Substitutions in an Antibody Fv Against a DUF1292 Protein

How does an antibody hold on to a surface that is basic in one place, acidic in another and greasy in between? Each charged group it covers must give up some water and find a replacement, while hydrophobic side chains need partners of a fitting shape. This is the problem posed by our target, a DUF1292 domain-containing protein from Gammaproteobacteria.

The target sequence is: MKSVPKTGLYLSTKKVKGMRLVVEDVFAEEGDDFYLVNVIDEASKDDFSAMGDEMDGEQWEALVAEYGLVHQG

The starting Fv is: VH: EVQLVESGGGLVQPGRSLRLSCTASGFSFSSALMSWVRQAPGKGLEWVAEIDIDNNEIHTEYAESVKGRFTISRDDSKSIVYLQMNSLRTEDTALYYCTRVVNRLILLDLSHSIFMDVWGKGTTVTVSS VL: DIQMTQSPSSVSASVGDRVTITCRASQSISSYLNWYQQKPGKAPKLLIYAASRLQGGVPSRFSGSGSGTDFTLTISSLQPEDFASYFCQQTKSDVFTFGGGTKVEME

Folding the sequences together gives this model.
Amino acid sequence: MKSVPKTGLYLSTKKVKGMRLVVEDVFAEEGDDFYLVNVIDEASKDDFSAMGDEMDGEQWEALVAEYGLVHQG
Amino acid sequence: EVQLVESGGGLVQPGRSLRLSCTASGFSFSSALMSWVRQAPGKGLEWVAEIDIDNNEIHTEYAESVKGRFTISRDDSKSIVYLQMNSLRTEDTALYYCTRVVNRLILLDLSHSIFMDVWGKGTTVTVSS
Amino acid sequence: DIQMTQSPSSVSASVGDRVTITCRASQSISSYLNWYQQKPGKAPKLLIYAASRLQGGVPSRFSGSGSGTDFTLTISSLQPEDFASYFCQQTKSDVFTFGGGTKVEME
């Protein structure tokens, strides 16, 4: 099984102004090579009217590659 | 709740200096992109300056009309954004708003959007002889 | 700088009317356009970002459209609380510019 993304804050290495993304949840079943990730901008995480975006592993990996996302601990 | 409260406005003569403060609460300030927007009496909105932290580096941008005279800065330990305004001119007379700026992901095409989602009530600066 | 030309500068309307406000950029800004509402004596409030996406809590009677240089804000059925000034803003460049505003008034 591939390791799933860690929850928490991700920042861009590509100097994208103000990009601060939070992985709120990761959903994966044991034995599957599939996972879902819930992502929201950090500013909106405390806004109950804001909804995150759910994406699969391919979409997440594309996002990481596009913006050079790095988990911050 | 997220709040921005500006202070430090007042009446000053042309050529003098003034420092505005914006106190933030209710959100993680140390990672926030912050901006100042002003509105002259009876006029529209004018963006003035912004400050960002990216990879522990501070980045600032200024409107041409204030570049070289105004300096935006921040003190993350106090959750405060400052606007130092030097060499003030009568055309700097305005209500000055502090804003939080957001970069939001647009999932459909992996693009993003930048906008100002939280505004303070503003502080008035009057530059008059 | 990218200039934003907003029209009309004012409009008189009645409750229930459809109101259309336009914003033109001096060069293409793709969909990097926001709309703000400002009531007298109050701070601006974000309505729409990315040209067409409603901010949370904004009523569905507000809609935005356009890309490139020409953008439209529409209020499908004006309500009493919608009498206000409206501003577009581009964020394509590092220098964010606002349109001149449109005041929506009760006739």
């Amino acid at each position: 099984m591939k390791s799933v993304p860690k929850t928490g804050l991700y920042l861009s290495t590509k100097k994208v102004k103000g990009m601060r993304l939070v992985v709120e949840d990761v959903f994966a079943e044991e034995g599957d090579d599939f996972y879902l990730v819930n992502v929201i901008d950090e500013a909106s995480k405390d806004d109950f009217s804001a909804m995150g975006d759910e994406m699969d592993g391919e979409q997440w990996e594309a996002l990481v590659a596009e913006y050079g996302l790095v988990h911050q601990g | 709740e997220v709040q921005l409260v500006e202070s430090g406005g007042g009446l000053v003569q042309p050529g003098r200096s003034l420092r505005l403060s914006c106190t933030a609460s209710g959100f993680s300030f140390s990672s926030a992109l912050m901006s100042w927007v002003r509105q002259a009496p009876g006029k529209g909105l004018e963006w003035v300056a912004e400050i960002d932290i990216d990879n522990n580096e501070i980045h600032t941008e200024y409107a041409e009309s204030v570049k070289g005279r105004f300096t935006i800065s921040r003190d993350d330990s106090k959750s405060i954004v400052y606007l130092q305004m030097n060499s003030l001119r009568t055309e700097d007379t305005a209500l000055y708003y502090c804003t939080r700026v957001v970069n939001r992901l647009i999932l459909l095409d992996l693009s993003h959007s930048i906008f100002m989602d939280v505004w303070g009530k503003g502080t008035t600066v009057t530059v008059s002889s | 700088d990218i200039q934003m030309t907003q029209s009309p500068s004012s409009v008189s309307a009645s409750v229930g009317d459809r109101v259309t406000i336009t914003c033109r950029a001096s060069q293409s800004i793709s969909s990097y356009l926001n709309w703000y509402q400002q009531k007298p004596g109050k701070a601006p409030k974000l309505l729409i970002y990315a040209a067409s996406r409603l901010q949370g809590g904004v009523p569905s009677r507000f809609s935005g459209s356009g890309s490139g240089t020409d953008f439209t804000l529409t209020i499908s059925s004006l309500q009493p609380e919608d009498f206000a000034s409206y501003f577009c803003q581009q964020t394509k460049s590092d220098v964010f510019t606002f349109g001149g505003g449109t005041k929506v008034e009760m006739e």

Residues are numbered sequentially along each chain, not by an antibody convention. Every structure and binding outcome here comes from computation, and none has been measured in an experiment.

In the starting model, VH Glu50 and VL Asp94 form salt bridges with Lys17, in a basic loop of the target. VH Arg104 pairs with target Asp41, and other residues of the long CDR-H3 lie against target Met19, Met55, Leu63 and Tyr67. Each step alters the parent sequence, meaning the best design so far, and is compared with it.

What happens with VH Ala32Tyr + Asn103Val, in CDR-H1 and CDR-H3? Predicted affinity is essentially unchanged, and the parent sequence stays. Where alanine has no steady contact, tyrosine rests on target Ala43 and hydrogen bonds to its backbone. Valine keeps the asparagine's packing on target Gly18 and Met19 but loses its hydrogen bond to the Lys17 backbone. Elsewhere, VH Arg104 gains a salt bridge to target Asp47, and VH Asp52 loses its bond to the target Gly18 backbone. Gains and losses may simply cancel.

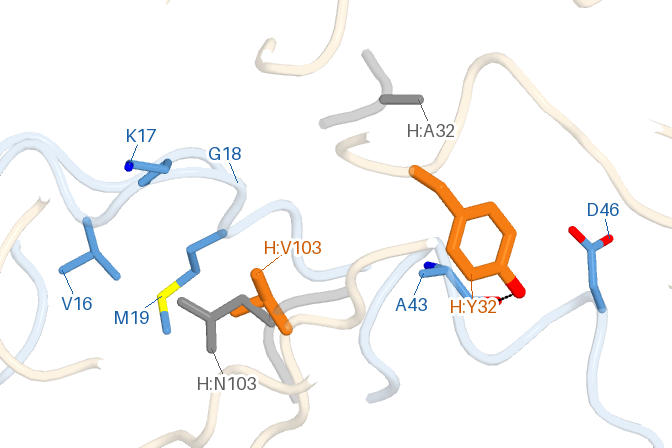
VH Ala32Tyr + Asn103Val near target Lys17, Gly18, Met19 and Ala43, with old side chains gray, new ones orange and target residues blue. Here and below, any dashes link polar atoms that lie close in one sampled model; the text follows the consensus of the predictions, so the two can differ.

What would you expect of VH Arg100Pro + Ser111Thr, both in CDR-H3? The pair is predicted to weaken binding. In the parent sequence, the arginine hydrogen bonds to the backbone of target Ala43, while the serine only grazes target Tyr67. The variant cannot be placed reliably, so its contacts are unknown. Proline cannot donate a hydrogen bond and restricts the backbone, making it a plausible but unproven cause.

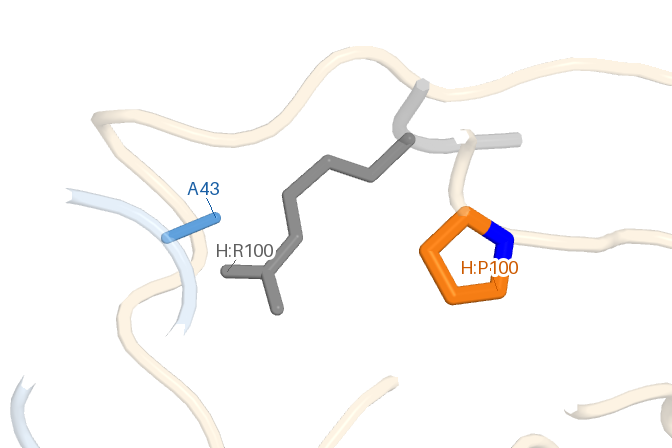
VH Arg100Pro beside target Ala43.

How about VH Ser31Asp + Arg100Trp? Predicted affinity decreases. The CDR-H1 serine lies against target Arg20 and Glu42 and hydrogen bonds to the glutamate, so an aspartate could bring like charges together. Tryptophan may also be unable to reach the target Ala43 backbone as arginine does. Without a dependable model of the complex, both ideas remain inferences.

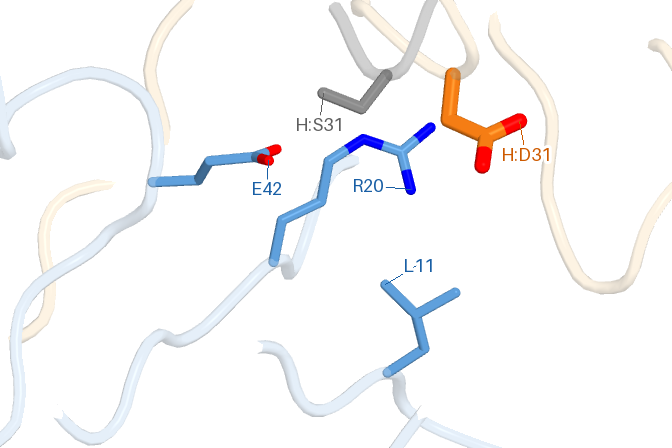
VH Ser31Asp, overlaid on the parent's pose, with target Leu11, Arg20 and Glu42.

What does VH Arg104Ser do on its own? It is predicted to weaken binding. This CDR-H3 arginine forms a salt bridge with Asp41, on a target strand, and a hydrogen bond with Ser44 in the adjoining helix. The variant's placement is uncertain, but serine is neutral and probably too short to reach either partner. Here the loss belongs to a single substitution.

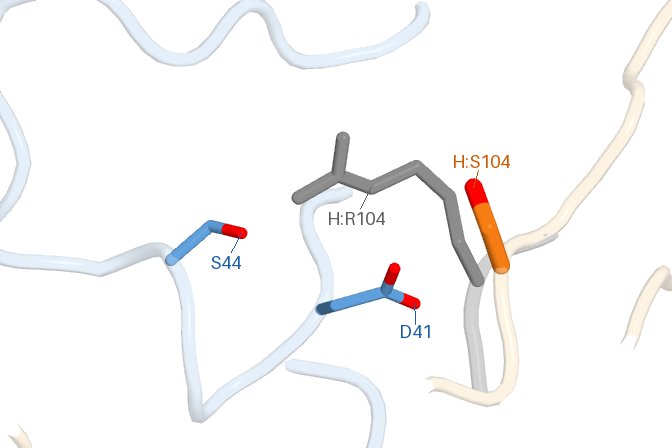
VH Arg104Ser with target Asp41 and Ser44.

Where does VH Arg100Ile + Val102Tyr take us? Predicted affinity falls, and the starting design remains the parent sequence. No clear binding geometry emerges. Isoleucine has no side-chain donor for the target Ala43 backbone, and tyrosine adds bulk where valine just brushes target Asp41. Proline, tryptophan and isoleucine at VH position 100 all accompany losses, which suggests that arginine suits it, although each comes with another substitution.

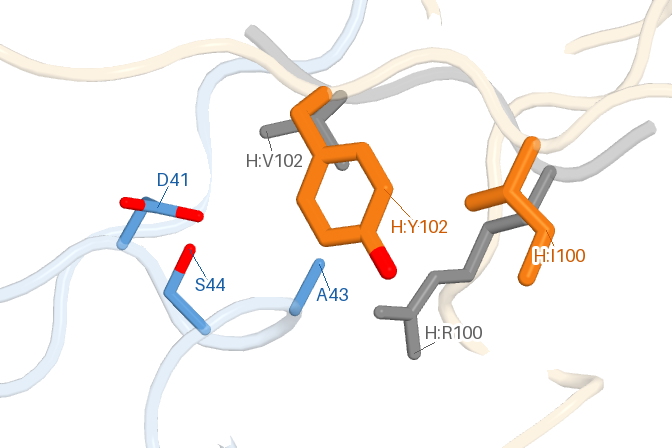
VH Arg100Ile + Val102Tyr near target Asp41, Ala43 and Ser44.

What follows from VH His112Asp, further along CDR-H3? Predicted affinity increases, and this variant becomes the parent sequence. Histidine lies against target Val16, Met19 and Tyr67. Aspartate gives up Val16, keeps the others, and hydrogen bonds to Tyr67 through both its side chain and its backbone. Nearby, VH Leu110 loses its backbone bond to that tyrosine and its contact with target Ala62. A carboxylate is a good acceptor for a tyrosine hydroxyl, and the new bonds appear to outweigh what is lost.

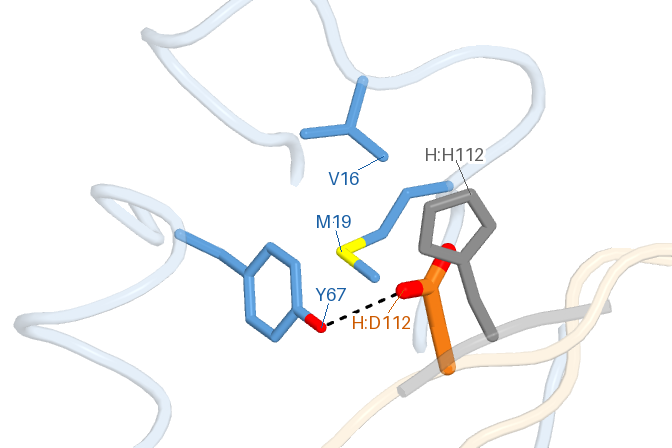
VH His112Asp with target Val16, Met19 and Tyr67.

What if both chains change, with VH Leu110Val + VL Asp94Ser? This step is predicted to strengthen binding greatly, and both substitutions are carried forward. Leucine touches Gln59 and Leu63 on a target helix, whereas the smaller valine touches only Leu63. In CDR-L3, aspartate has a salt bridge and a backbone hydrogen bond to target Lys17, which serine scarcely reaches.

Those local losses do not explain the gain. Elsewhere, however, VH Leu33 now meets target Gly18, VH Arg104 lies on target Ile40, and the VH Leu107 backbone bonds to target Asp53. Smaller side chains may let the loops settle more closely, though we cannot say which substitution is responsible.

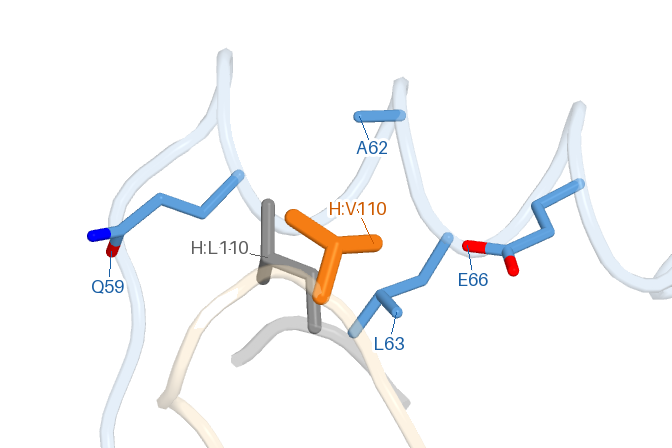
VH Leu110Val beside target Gln59, Ala62, Leu63 and Glu66.

How does the neighbouring substitution VH Ser111Asp fare? Predicted affinity decreases sharply. The serine makes only glancing contact with target Leu63 and Tyr67, and the variant yields no trustworthy pose. Target Glu66 is nearby, as is VH Asp112, so charge repulsion is a reasonable guess. A position with little contact can still be particular about its occupant.

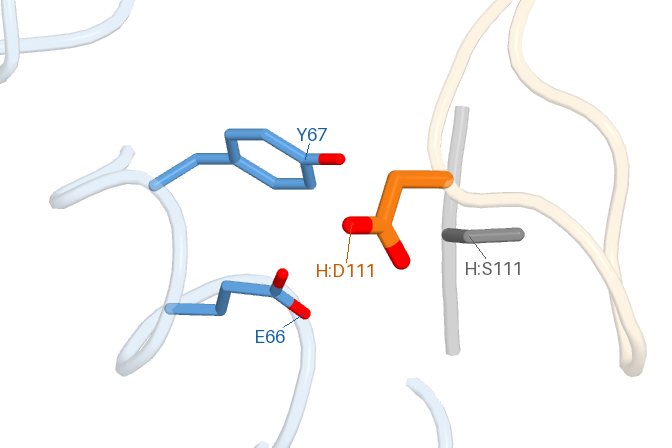
VH Ser111Asp near target Glu66 and Tyr67.

And VH Asn56Gly + Val110Leu? Binding is predicted to weaken greatly. The CDR-H2 asparagine rests against target Lys15 and hydrogen bonds to the Val16 backbone, while the valine sits on target Leu63. The new arrangement is unresolved. Glycine removes a side chain and may loosen its loop, and restoring leucine may undo a closer fit at the helix. Either could contribute.

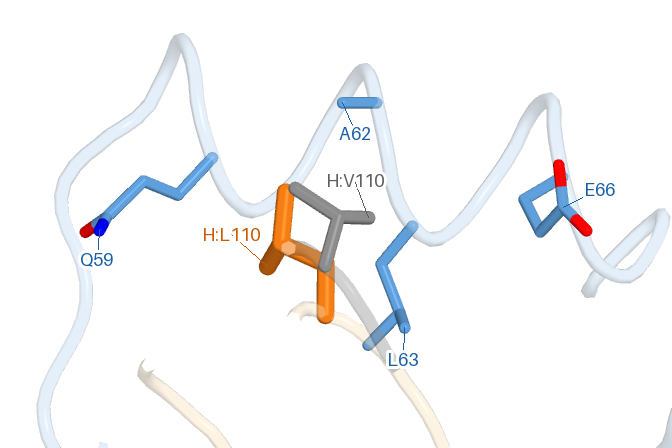
VH Val110Leu with target Gln59, Ala62, Leu63 and Glu66.

What comes of VH Leu107Lys + Ser113Ala, both in CDR-H3? The pair is predicted to strengthen binding and joins the parent sequence. Lysine preserves the leucine's packing on target Asp53, Met55 and Gln59, along with its backbone bond to Asp53, and adds a hydrogen bond to the target Glu54 backbone. Its hydrocarbon stem can stand in for leucine while its positive tip suits an acidic neighbourhood. Neither residue at VH position 113 contacts the target steadily, and VH Ile114 loses touch with target Lys17. The contacts point toward lysine, but an effect of alanine on loop shape remains possible.

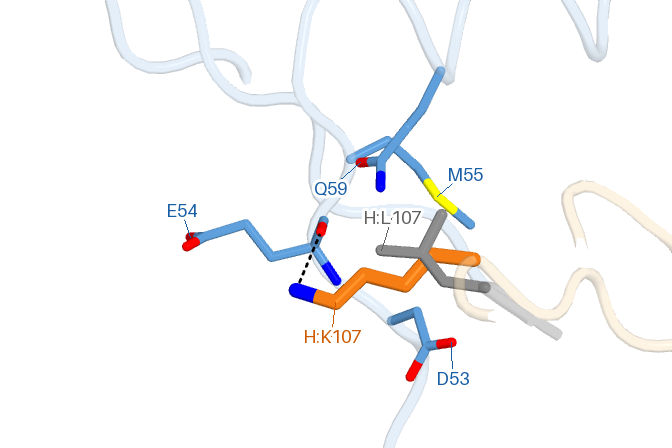
VH Leu107Lys among target Asp53, Glu54, Met55 and Gln59.

Which way does VH Asp52Tyr + Lys107Glu go? Predicted affinity drops steeply. Glutamate retains the lysine's packing but loses the bond to target Glu54 and puts a negative charge close to target Asp53. In CDR-H2, tyrosine still touches target Lys17 but lacks the aspartate's bond to the Gly18 backbone. VH Ile53 also loses contact with target Gly18 and Arg20, and VH Asn55 loses its bond to Arg20. Repulsion in one loop and disturbance in the other may both matter.

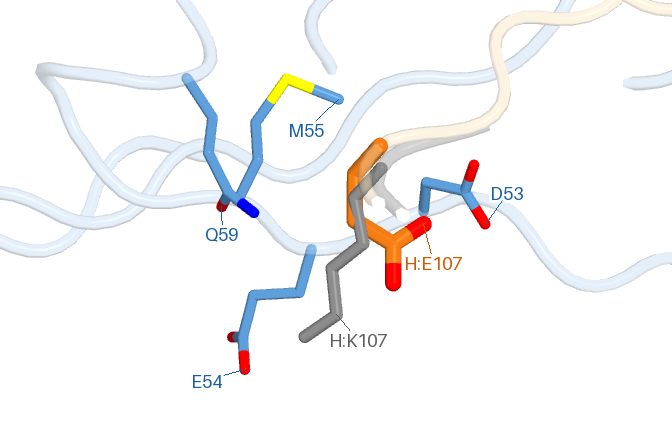
VH Lys107Glu among target Asp53, Glu54, Met55 and Gln59.

What would you predict for VH Glu50Trp + Arg104Ser? The computed result is much weaker binding. Both original residues form salt bridges, the CDR-H2 glutamate with target Lys17 and the arginine with target Asp41, and neither replacement is charged. There is no reliable complex to inspect. Since VH Arg104Ser is already unfavorable alone in an earlier parent sequence, the tryptophan's share is unknown.

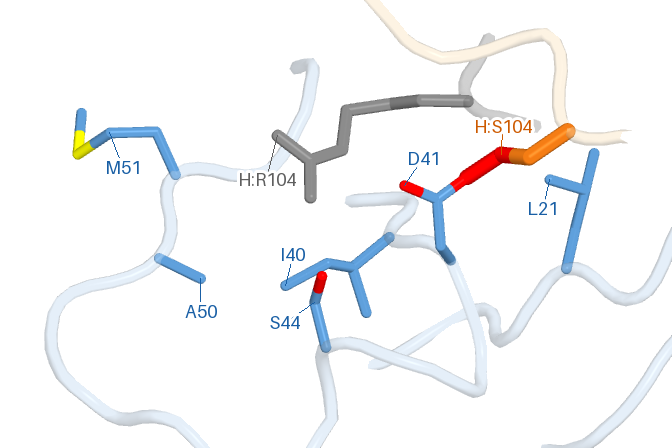
VH Arg104Ser with surrounding target residues, including Ile40, Asp41 and Ser44.

What about VH Arg104Lys + Val110Leu, where each residue keeps its chemical class? This is predicted to weaken binding substantially. Leucine touches target Ala62 and Leu63, just as valine does in the current parent sequence. Lysine, however, holds no steady contact, whereas arginine engages target Ile40, Asp41 and Ser44. Contacts around the target's basic loop shift too. Positive charge alone seems insufficient, perhaps because arginine's flat guanidinium group reaches further and bonds in several directions, though leucine may share the blame.

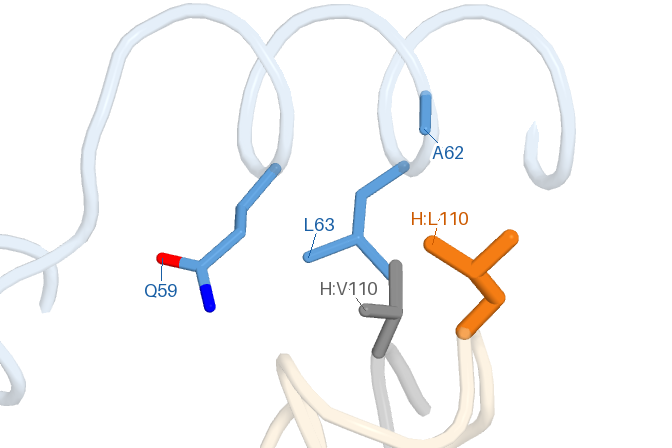
VH Val110Leu against target Gln59, Ala62 and Leu63.

How does VH Arg104Ser + Ser111Gln compare? Predicted affinity decreases by a wide margin. The side chain that pairs with target Asp41 is gone, and a longer one replaces the serine at the edge of target Leu63 and Tyr67. Crowding there is conceivable, but the modelled pose is too uncertain to show it, and the missing arginine could be explanation enough.

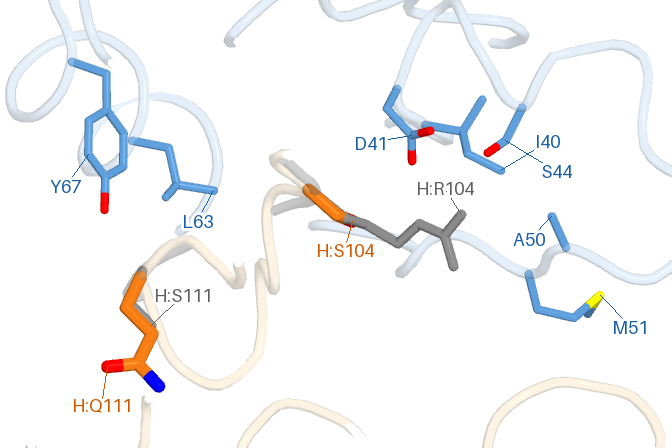
VH Arg104Ser + Ser111Gln, overlaid on the parent's pose, near target Asp41, Ser44, Leu63 and Tyr67.

What happens when one hydrophobic residue replaces another, in VH Leu105Met? Binding is predicted to weaken greatly, so the parent sequence stands. This CDR-H3 leucine nestles among target Leu21, Val39, Leu63 and Tyr67. Methionine keeps most of these partners but exchanges Val39 for Met19, and the adjacent VH Arg104 loses its packing on target Ile40. These changes look modest for so large an effect. Branched leucine may fill the space better than a flexible, unbranched chain.

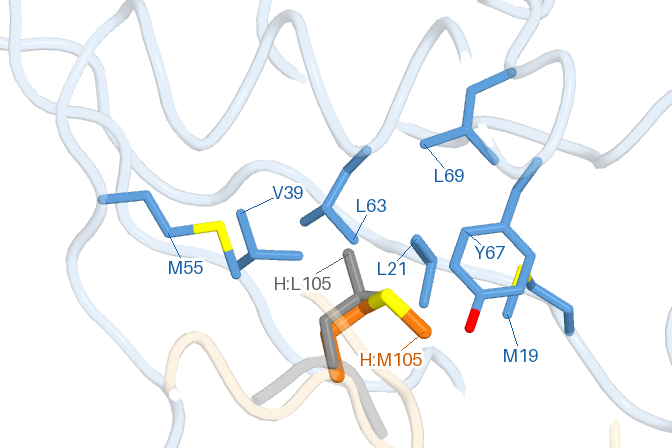
VH Leu105Met amid target residues including Met19, Leu21, Val39, Leu63 and Tyr67.

What do you make of VH Leu33Asp + Glu50Ser, which moves a negative charge from CDR-H2 to CDR-H1? Predicted affinity decreases markedly, and neither substitution is kept. In the parent sequence, leucine covers target Lys17 and Gly18 while glutamate pairs with the lysine's charge. The variant has no well-defined pose, but the short aspartate probably replaces neither the nonpolar cover nor the geometry of that salt bridge.

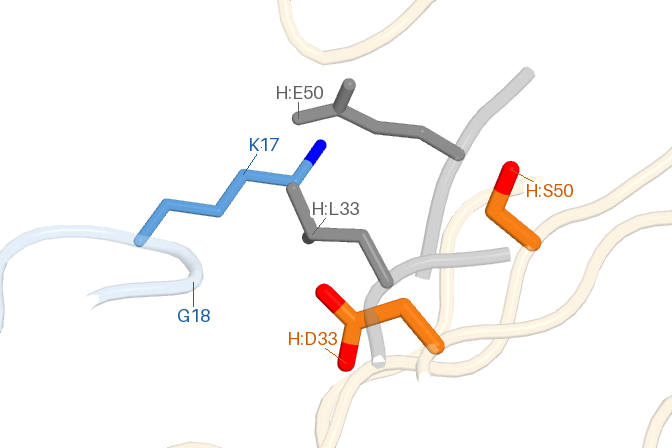
VH Leu33Asp + Glu50Ser beside target Lys17 and Gly18.

The best design of the series carries VH Leu107Lys + Leu110Val + His112Asp + Ser113Ala and VL Asp94Ser, and its predicted affinity is far higher than that of the starting Fv.

Its sequence is: VH: EVQLVESGGGLVQPGRSLRLSCTASGFSFSSALMSWVRQAPGKGLEWVAEIDIDNNEIHTEYAESVKGRFTISRDDSKSIVYLQMNSLRTEDTALYYCTRVVNRLIKLDVSDAIFMDVWGKGTTVTVSS VL: DIQMTQSPSSVSASVGDRVTITCRASQSISSYLNWYQQKPGKAPKLLIYAASRLQGGVPSRFSGSGSGTDFTLTISSLQPEDFASYFCQQTKSSVFTFGGGTKVEME

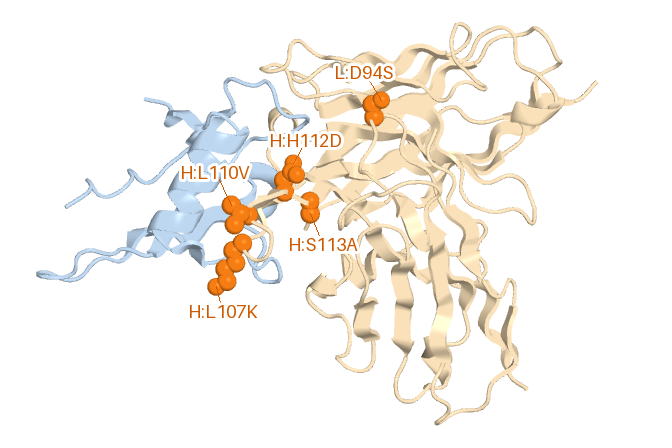
The whole final complex, with the target pale blue, the Fv pale orange and side chains that differ from the start as orange spheres.

So what does this target want from a binder? The predictions favor a CDR-H3 that combines well-placed polar groups with closely fitting hydrophobic ones. Single substitutions give the clearest support to VH Arg104 facing target Asp41 and Ser44, VH Leu105 in the patch around target Leu21 and Val39, and VH Asp112 bonding to target Tyr67.

Paired substitutions suggest, less firmly, VH Lys107 beside target Asp53 and Glu54, VH Arg100 at the target Ala43 backbone, and a compact VH Val110 on target Leu63, accompanied by VL Ser94. Around the target's basic loop, the models favor keeping VH Leu33 for packing, VH Glu50 for its salt bridge, and VH Asp52 and Asn56 for hydrogen bonds to the backbone.

The predictions argue against aspartate at VH position 111, and probably against an acid at VH position 107. They also discourage shortening VH Arg104, or assuming that a similar residue, such as methionine for VH Leu105, will fit the same space.